Designing a nanobody against a hemerythrin domain protein

How do you grip a surface made mostly of charged side chains? Each is comfortable in water, and a binder that covers one must offer something in return. That is the problem posed by our target, a hemerythrin HHE cation binding domain protein from Eubacteriales, where a helical stretch rich in lysine and arginine lies beside one rich in glutamate.

Here is the target: MNNIELLKKEHENIQRMLDVVHKASLDVLLNDQIDVDDFKKTVAFIRRYADKTHHGKEEKYLFKAMVEDLGGPAEKVIQGGMLIEHDLGRLYVSDLDEALDSFKENPSDENKLAILVAAGSYEHLLRRHIQKENDTVFTFGEKHLPQKSMEWVEEQSRAFEADSENAAEREYQLQVLKELEEKYL

And here is our starting nanobody, 124 residues long: EVQLVESGGGVVQPGGSLRLSCAASGFTISTADMYWYRQAAGIERELIASIFEEHGTLYADSVKGRFTISRDNSENTMYLQMNSLRAEDTGLYYCVKGADPDDYDYDPDDERHWGQGTLVTVSS

In silico complex, binder last:
């Protein structure tokens, strides 16, 4: 599986978690049921899988190569678009994490609303972000990156994947995803 | 300064049990991902047990069901309970502090810390 195929598969797993977040948010709205621990598991998945693993490989390897080797249009899309959206995602996850802590200490309608706003903001951003990457950014990189640049990206991505601790965390987070899917979906 | 000191290794019969300890200093063990690796003679180090900041655990297939990783935050110590030991479990066991999982700007190899290891020998 090449780097872009791997990144697209990771997008599928992220969308599976977004489905969990969506359903958990709907349960809050319809049934007034908030499982703070389950939401904290979604925060961990977002930080460790969607961000550290997935966005980390994009930022350090694929996007780095695209900015350095393709210039102009790539710089604009990546630095002015994709990296800003990665930072917004980190902000919304931080908002969600803080809202969960506040709700745990003080279960109130305002803290409940803060959970829903943060979760909804993250989901909305990430679904559109993934579509832009799959449909446009990855396609542009595949078509235009020099072979040597793509080989470097593949080598770095392979080394990241082969690290035992990265592999263990990836396996654990996907196991948590499956458990949450069984509970919520 | 981060320090990890393993203890509890020794010689044990097949089917026996040992409990390894990893005393940590220089950081709070509950804030880190922690690991046990083992190294048999002539073989590369194998990650065998993981405990994540959020209490999740993961085990290699070779030890799953026999080994249990845990930690005691009040003593800043990680443990590996090893049951039903086999000859192939013989090796040097290392306690490892993982790199900070939320810091994207650092080199994980530079931030990973290893203990000196404790020897486990499973023989008749």
């Amino acid at each position: 599986m090449n780097n872009i195929e791997l990144l697209k598969k990771e997008h599928e797993n992220i969308q599976r978690m977004l489905d969990v977040v969506h359903k958990a948010s709907l349960d809050v709205l319809l049934n007034d049921q908030i499982d703070v621990d389950d939401f904290k598991k979604t925060v961990a998945f977002i930080r460790r899988y969607a961000d550290k693993t997935h966005h980390g490989k994009e930022e350090k390897y694929l996007f780095k190569a695209m900015v350095e080797d393709l210039g102009g249009p790539a710089e604009k899309v990546i630095q002015g678009g994709m990296l800003i959206e990665h930072d917004l995602g980190r902000l919304y996850v931080s908002d969600l994490d803080e809202a969960l802590d506040s709700f745990k200490e003080n279960p109130s309608d305002e803290n409940k609303l803060a959970i829903l706003v943060a979760a909804g903001s993250y989901e909305h951003l990430l679904r559109r972000h993934i579509q832009k990457e799959n449909d446009t950014v990855f396609t542009f990189g595949e078509k235009h990156l020099p072979q040597k640049s793509m080989e470097w990206v593949e080598e770095q991505s392979r080394a990241f994947e082969a690290d035992s601790e990265n592999a263990a965390e990836r396996e654990y987070q996907l196991q948590v995803l499956k458990e949450l899917e069984e509970k919520y979906l | 300064e981060v320090q990890l000191v393993e203890s509890g290794g020794g010689v044990v019969q097949p089917g026996g049990s040992l409990r390894l300890s990893c005393a940590a200093s220089g950081f709070t063990i509950s804030t880190a991902d922690m690991y046990w690796y083992r190294q048999a003679a002539g073989i590369e180090r194998e990650l065998i047990a993981s405990i994540f900041e959020e209490h999740g655990t993961l085990y290699a297939d070779s030890v799953k069901g026999r080994f249990t990783i845990s930690r005691d935050n009040s003593e800043n110590t990680m443990y590996l309970q090893m049951n039903s030991l086999r000859a192939e479990d013989t090796g040097l066991y290392y306690c490892v502090k993982g790199a900070d999982p939320d810091d994207y700007d650092y080199d994980p190899d530079d931030e990973r810390h290893w203990g000196q290891g404790t020897l486990v020998t499973v023989s008749s």

Every structure and binding effect we discuss comes from computation, not measurement. Numbering runs sequentially along each chain rather than by an antibody scheme. Each variant is built from the current lead, initially the starting design, and every swap is in the binder.

1. We begin with E to T at position 54 in CDR2 and P to L at position 108 in CDR3. E54 grazes the target's A44 and R48, while P108 has no regular partner. Swapped into the current lead, the pair is predicted to impair binding severely. No reliable bound structure emerges, and we cannot separate the two effects.

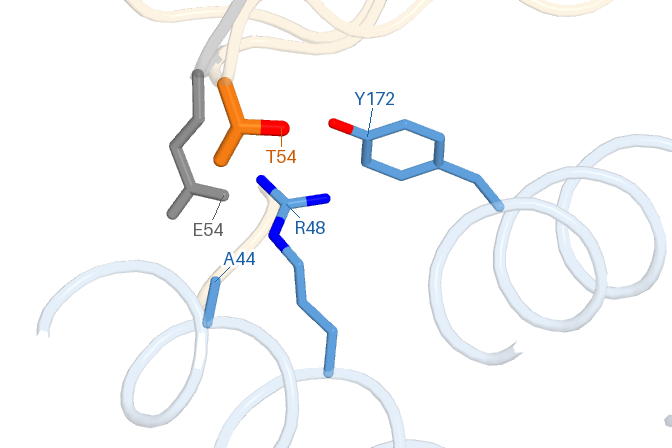
E to T at position 54 near target A44, R48 and Y172, with the old side chain gray, the new one orange and target residues blue. Here and below, any dashes link polar atoms that lie close in one sampled model; the discussion ignores those that don't recur across predictions.

2. This variant combines P to A at position 101, where the CDR3 proline rests against target R48, with P to L at position 108. It is computed to be much the weaker binder, and its placement is uncertain. Removing two prolines may loosen the loop, but neither swap can be singled out.

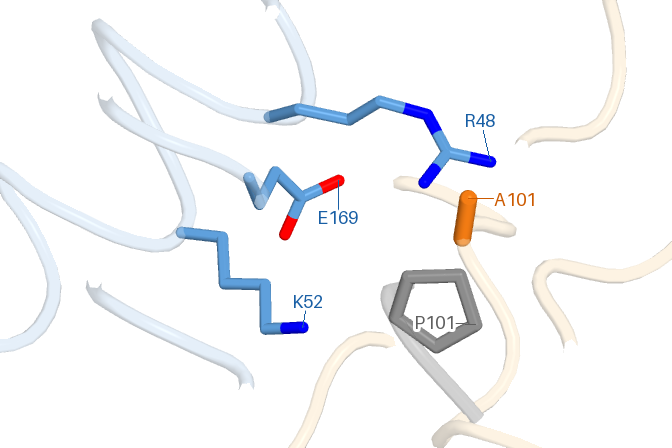
P to A at position 101, with target R48, K52 and E169.

3. In CDR2, take S to Y at position 50 and G to M at position 56. The original residues brush target A168 and Y172, respectively. The double mutation badly compromises predicted affinity. We get no trustworthy complex, though both swaps add bulk, so crowding is plausible.

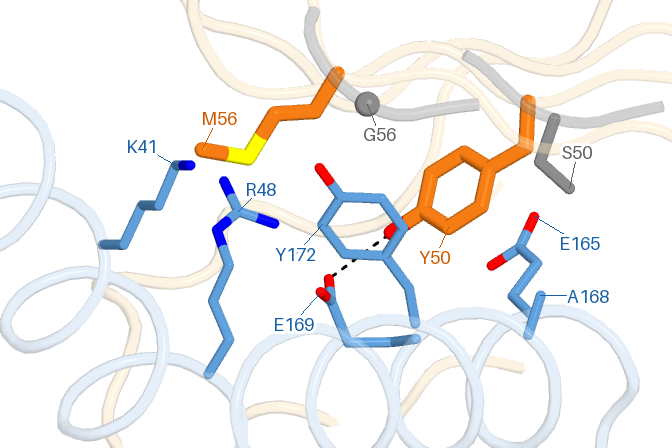
S to Y at position 50 and G to M at position 56, with target residues including R48, A168 and Y172.

4. Next come T to N at position 57 in CDR2 and Y to W at position 104 in CDR3. T57 skims target Y172. Y104 lies against target D51 and K52, hydrogen bonds to D51, and has a backbone hydrogen bond with K60. Modelled binding is far weaker than the current lead's, with no dependable docking. Tryptophan may fit the tyrosine's place poorly, although the asparagine could also contribute.

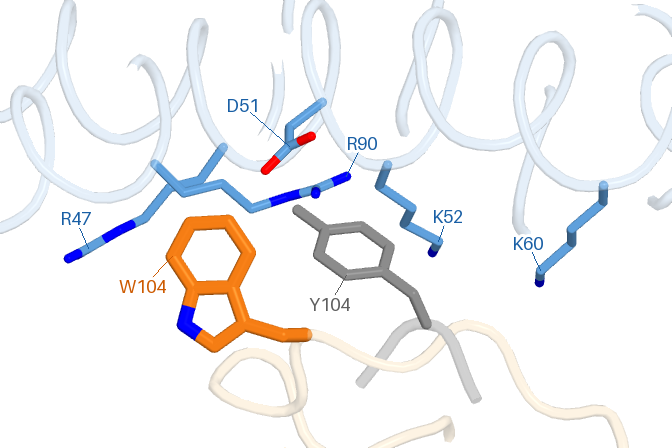
Y to W at position 104, laid onto the earlier design's pose, with target D51, K52 and K60.

5. Consider Y to F at position 104, removing the hydroxyl, with R to K at position 112, whose CDR3 arginine forms salt bridges to target D163 and E165. If we make both, the binder is expected to bind worse. Lysine keeps those bridges, while phenylalanine sits against target D51 and R90 without the tyrosine's hydrogen bonds. That points toward position 104 without proving it.

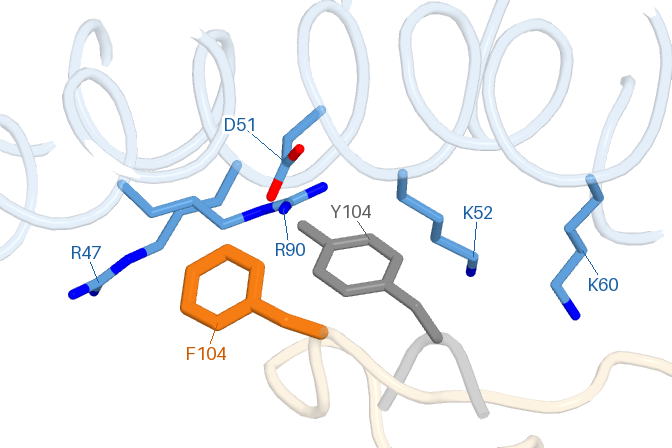
Y to F at position 104, with target D51, K52, K60 and R90.

6. Now we pair Y to H at position 104 with Y to F at position 35, a CDR1 residue leaning on target E165. Swapped into the current lead, these leave predicted binding about the same, so we keep the lead. F35 still meets E165, and H104 rests on target R90. The contacts do not explain why losing Y104's hydrogen bonds is tolerated here.

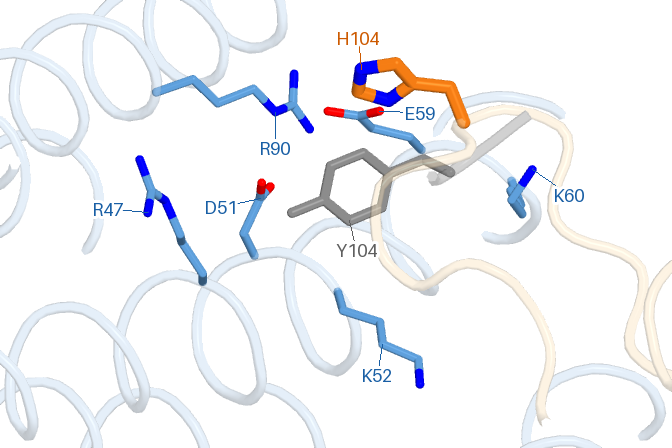
Y to H at position 104, with target D51, K52, K60 and R90.

7. This variant carries only P to L at position 108, where proline makes no lasting target contact. It is predicted to be the weaker binder. Leucine finds no partner either, but binder Y104 loses its hydrogen bond to target D51 and its contact with K52, while binder Y106 engages D51. The proline probably helps shape the loop, so a residue can matter without touching the target.

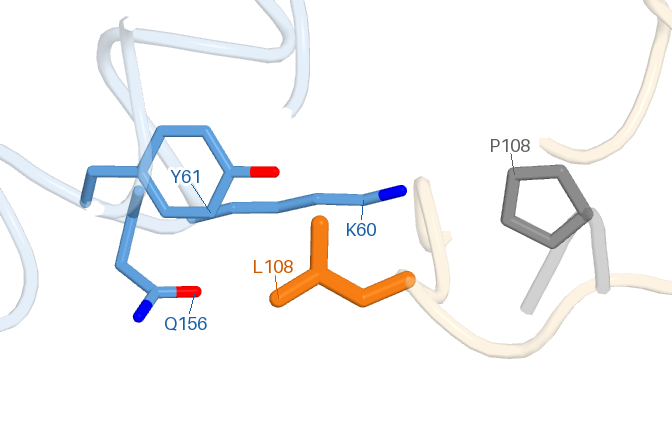
P to L at position 108, the old binder laid onto the new pose, with target K60, Y61 and Q156.

8. Take E to T at position 54, near target A44 and R48, with P to V at position 101, against R48. Together they compromise computed affinity. Threonine only grazes target A44 and Y172, and valine keeps the R48 contact. Binder Y104 again loses its D51 hydrogen bond and K52 contact, suggesting that CDR3 has shifted.

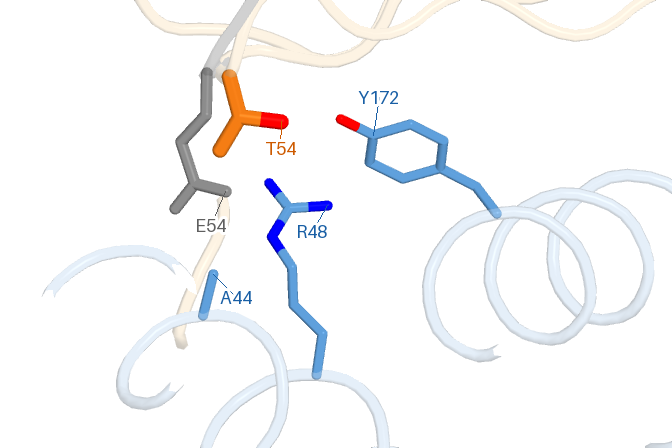
E to T at position 54, with target A44, R48 and Y172.

9. Here we assess P to E at position 101, replacing the ring beside target R48 with an acid. Predicted binding is weaker than the current lead's. The glutamate finds no stable partner, despite the nearby arginine. Another negative charge may simply be unwelcome in this aspartate-rich loop.

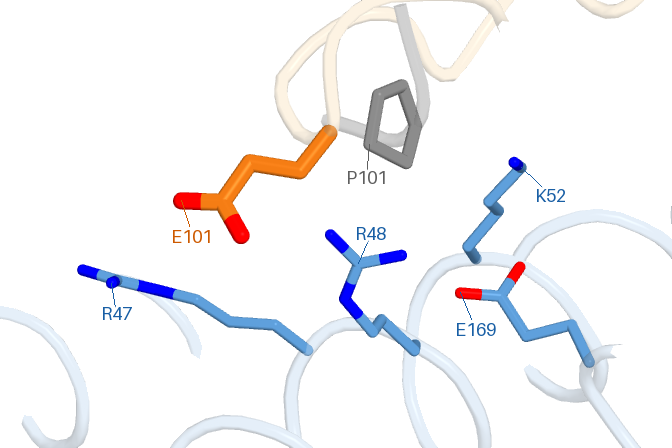
P to E at position 101, with target R47, R48, K52 and E169.

10. What about S to Y at position 50 alone, where serine just reaches target A168? With that swap, the binder is expected to bind far worse, and no convincing complex forms. The tyrosine is therefore enough to cause a large loss, probably because there is little room here.

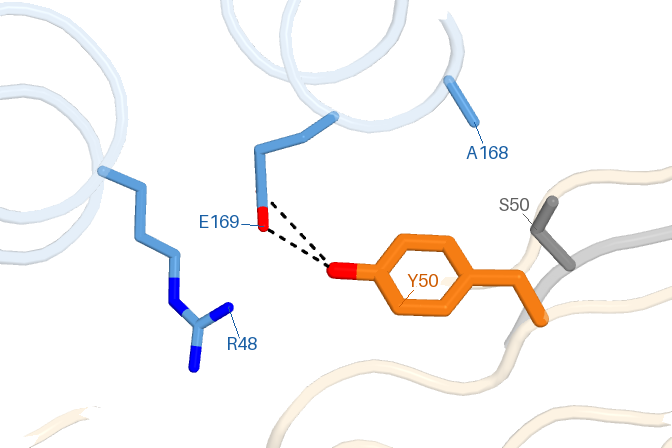
S to Y at position 50, with target R48, A168 and E169.

11. Next is D to W at position 102, where the CDR3 aspartate lightly touches target R47. Placed in the current lead, it impairs modelled binding. Tryptophan does settle against R47, but that contact may not repay the loss of a negative charge near a basic patch.

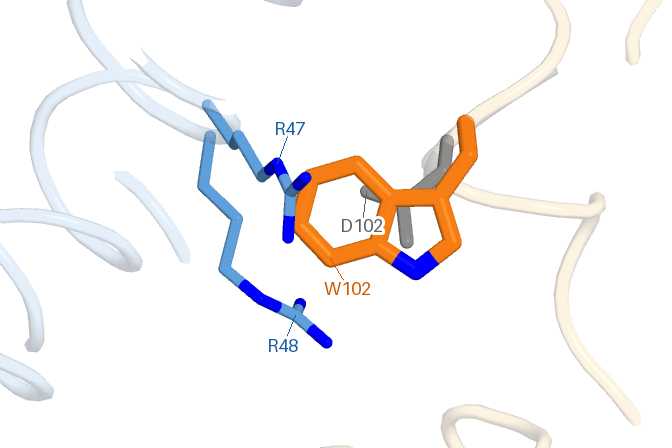
D to W at position 102, with target R47 and R48.

12. This CDR2 variant has F to H at position 52 and E to Y at position 53. F52 covers target A168, E169 and Y172, and E53 forms a salt bridge with R48. It is predicted to be a far weaker binder and cannot be placed reliably. The more polar ring, the missing charge or both could be responsible.

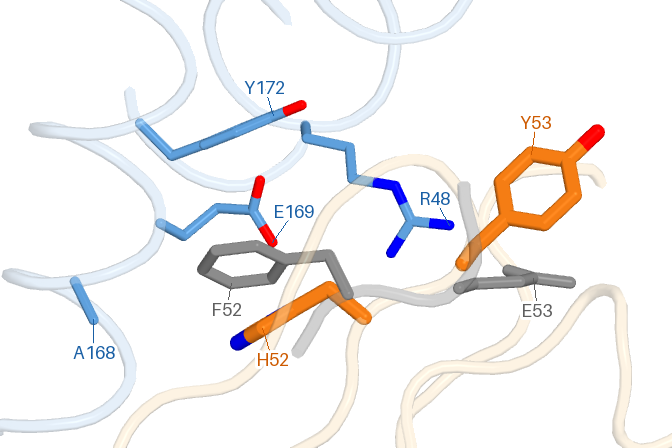
F to H at position 52 and E to Y at position 53, with target R48, A168, E169 and Y172.

13. Now take Y to S at position 35, against target E165, and S to T at position 50, at the edge of A168. These mutations sharply reduce predicted affinity, leaving no well-defined complex. Removing the ring may open a gap, and threonine may crowd its neighbours.

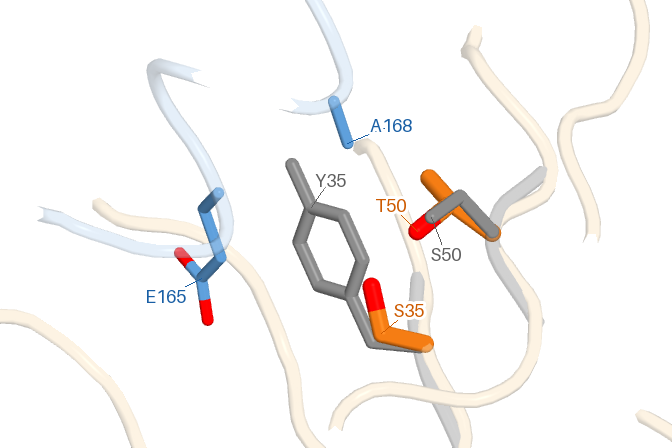
Y to S at position 35 and S to T at position 50, laid onto the earlier design's pose, with target E165 and A168.

14. We turn to D to N at position 33 in CDR1, with P to A at position 101. D33 forms a salt bridge to target R48 but also sits near the like-charged E169; P101 rests on R48. Computed binding is far stronger than the current lead's, and both swaps carry forward. N33 hydrogen bonds to E169, plausibly turning repulsion into attraction. A101 only brushes target R47 and R48, while binder A99 gains a backbone hydrogen bond to R48 and Y104 stops packing against D51. The credit belongs to the pair.

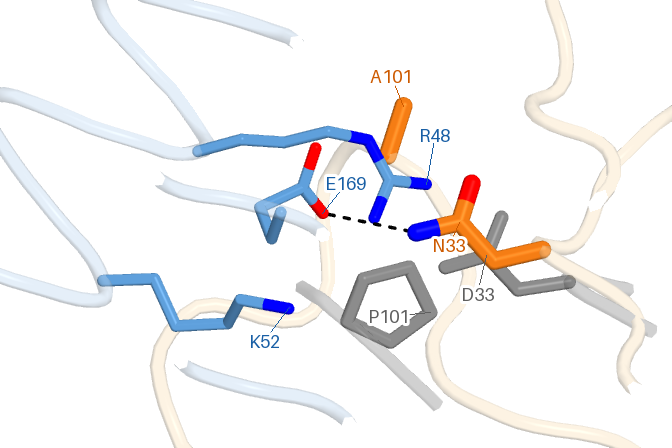
D to N at position 33 and P to A at position 101, with target R48, K52 and E169.

15. In this lead, binder E54 lies against target A44. If we swap E to T at position 54, the binder is predicted to bind better, and this becomes the current lead. Threonine meets target K41 and hydrogen bonds to Y172. Binder D100 and D103 gain backbone hydrogen bonds to target K52, and Y104 packs against D51 again. The short hydroxyl side chain seems to suit this setting; in variants 1 and 8, it had a different background and came with proline swaps.

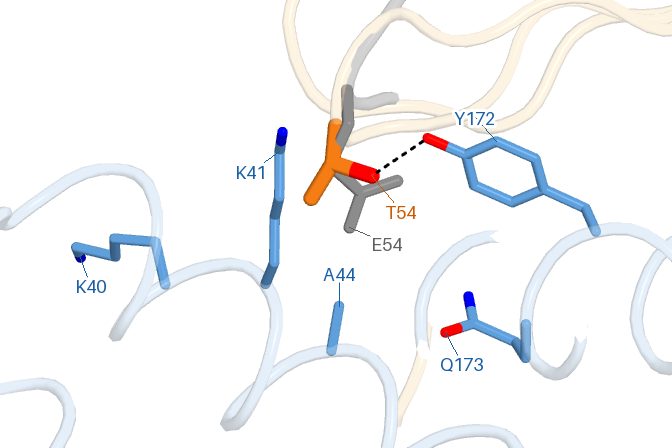
E to T at position 54, with target K41, A44 and Y172.

16. Next is L to N at position 58, where the CDR2 leucine spans target A168, E171 and Y172. Swapped into the current lead, it greatly impairs predicted binding. Asparagine hydrogen bonds to E171 but gives up the packing. Contacts shift elsewhere too: binder R112 gains a salt bridge to target E165, while Y104 loses its D51 hydrogen bond. The new polar contacts apparently cannot replace the leucine's nonpolar surface.

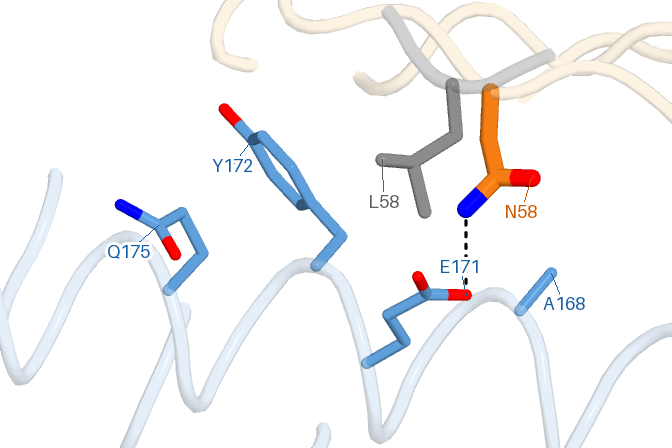
L to N at position 58, with target A168, E171, Y172 and Q175.

17. This variant has E to N at position 53, where glutamate lies along target R48 and forms a salt bridge with it. It is modelled as much the weaker binder, with no credible bound arrangement. As in variant 12, the acid is gone, which suggests that this ion pair matters.

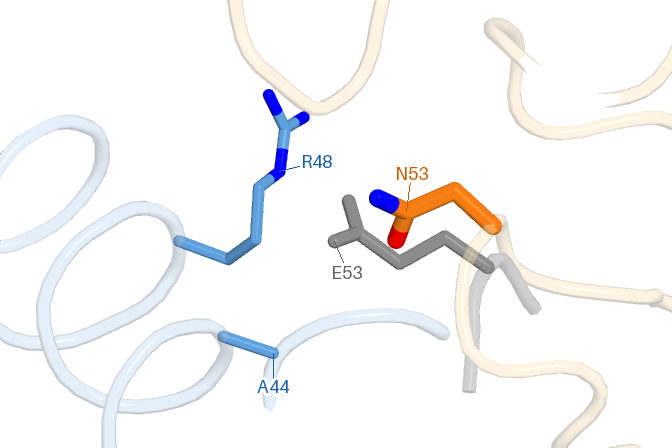
E to N at position 53, with target A44 and R48.

18. Consider Y to F at position 104 with P to N at position 108. Y104 engages target D51, K52 and K60, and P108 now skims D163 and E165. The mutations compromise predicted affinity. F104 lies against target D51 and R90 without hydrogen bonds, N108 bonds to target N166, and binder Y106 loses its hydrogen bond to E165. Either the missing hydroxyl or a rearranged loop could account for the loss.

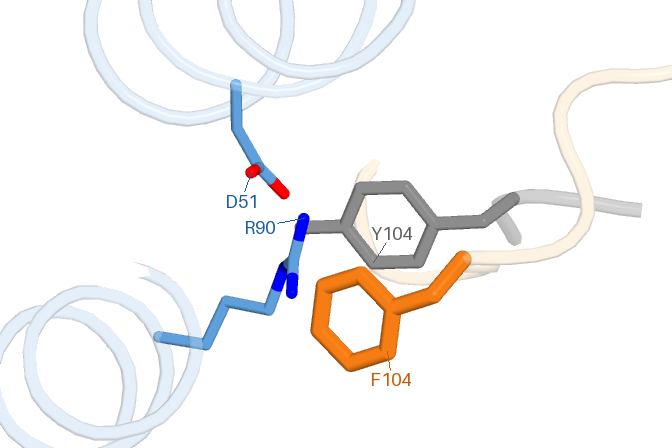
Y to F at position 104, the old binder laid onto the new pose, with target D51 and R90.

Our best design is therefore variant 15, predicted to bind far better than the start, with a confidently modelled interface. It carries D to N at position 33, E to T at position 54 and P to A at position 101.

Here is its sequence: EVQLVESGGGVVQPGGSLRLSCAASGFTISTANMYWYRQAAGIERELIASIFETHGTLYADSVKGRFTISRDNSENTMYLQMNSLRAEDTGLYYCVKGADADDYDYDPDDERHWGQGTLVTVSS

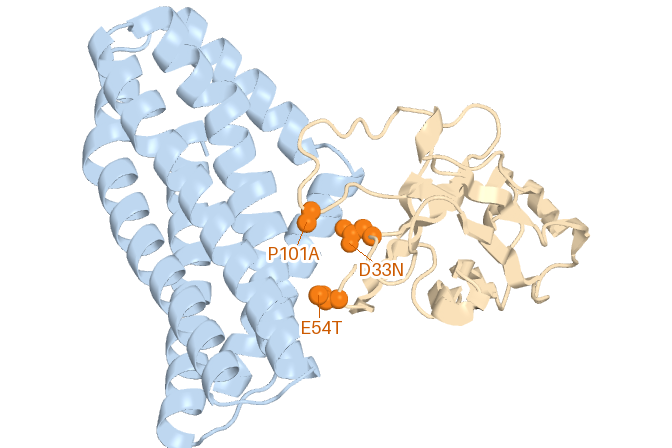
The final complex, with the target pale blue, the binder pale orange and side chains that differ from the start as orange spheres.

So what does this target want? The predictions favor nonpolar side chains, the binder's F52 and L58, over target A168 and Y172, and an acid at binder position 53 to pair with target R48. They favor a neutral amide at 33, facing target E169, together with alanine at 101. In that setting, they also favor threonine at 54 to hydrogen bond with Y172.

Around this core, the binder's Y35, Y37 and Y106 meet target E165, and CDR3 makes backbone hydrogen bonds with target R48 and K52. Tyrosine at 104 supplies a hydrogen bond to target D51, although histidine is tolerated in one pairing. The predictions argue against bulk at binder position 50, glutamate at 101, tryptophan at 102 and replacing the proline at 108. They also warn against trading the leucine's packing at 58 for a hydrogen bond, even on so charged a surface.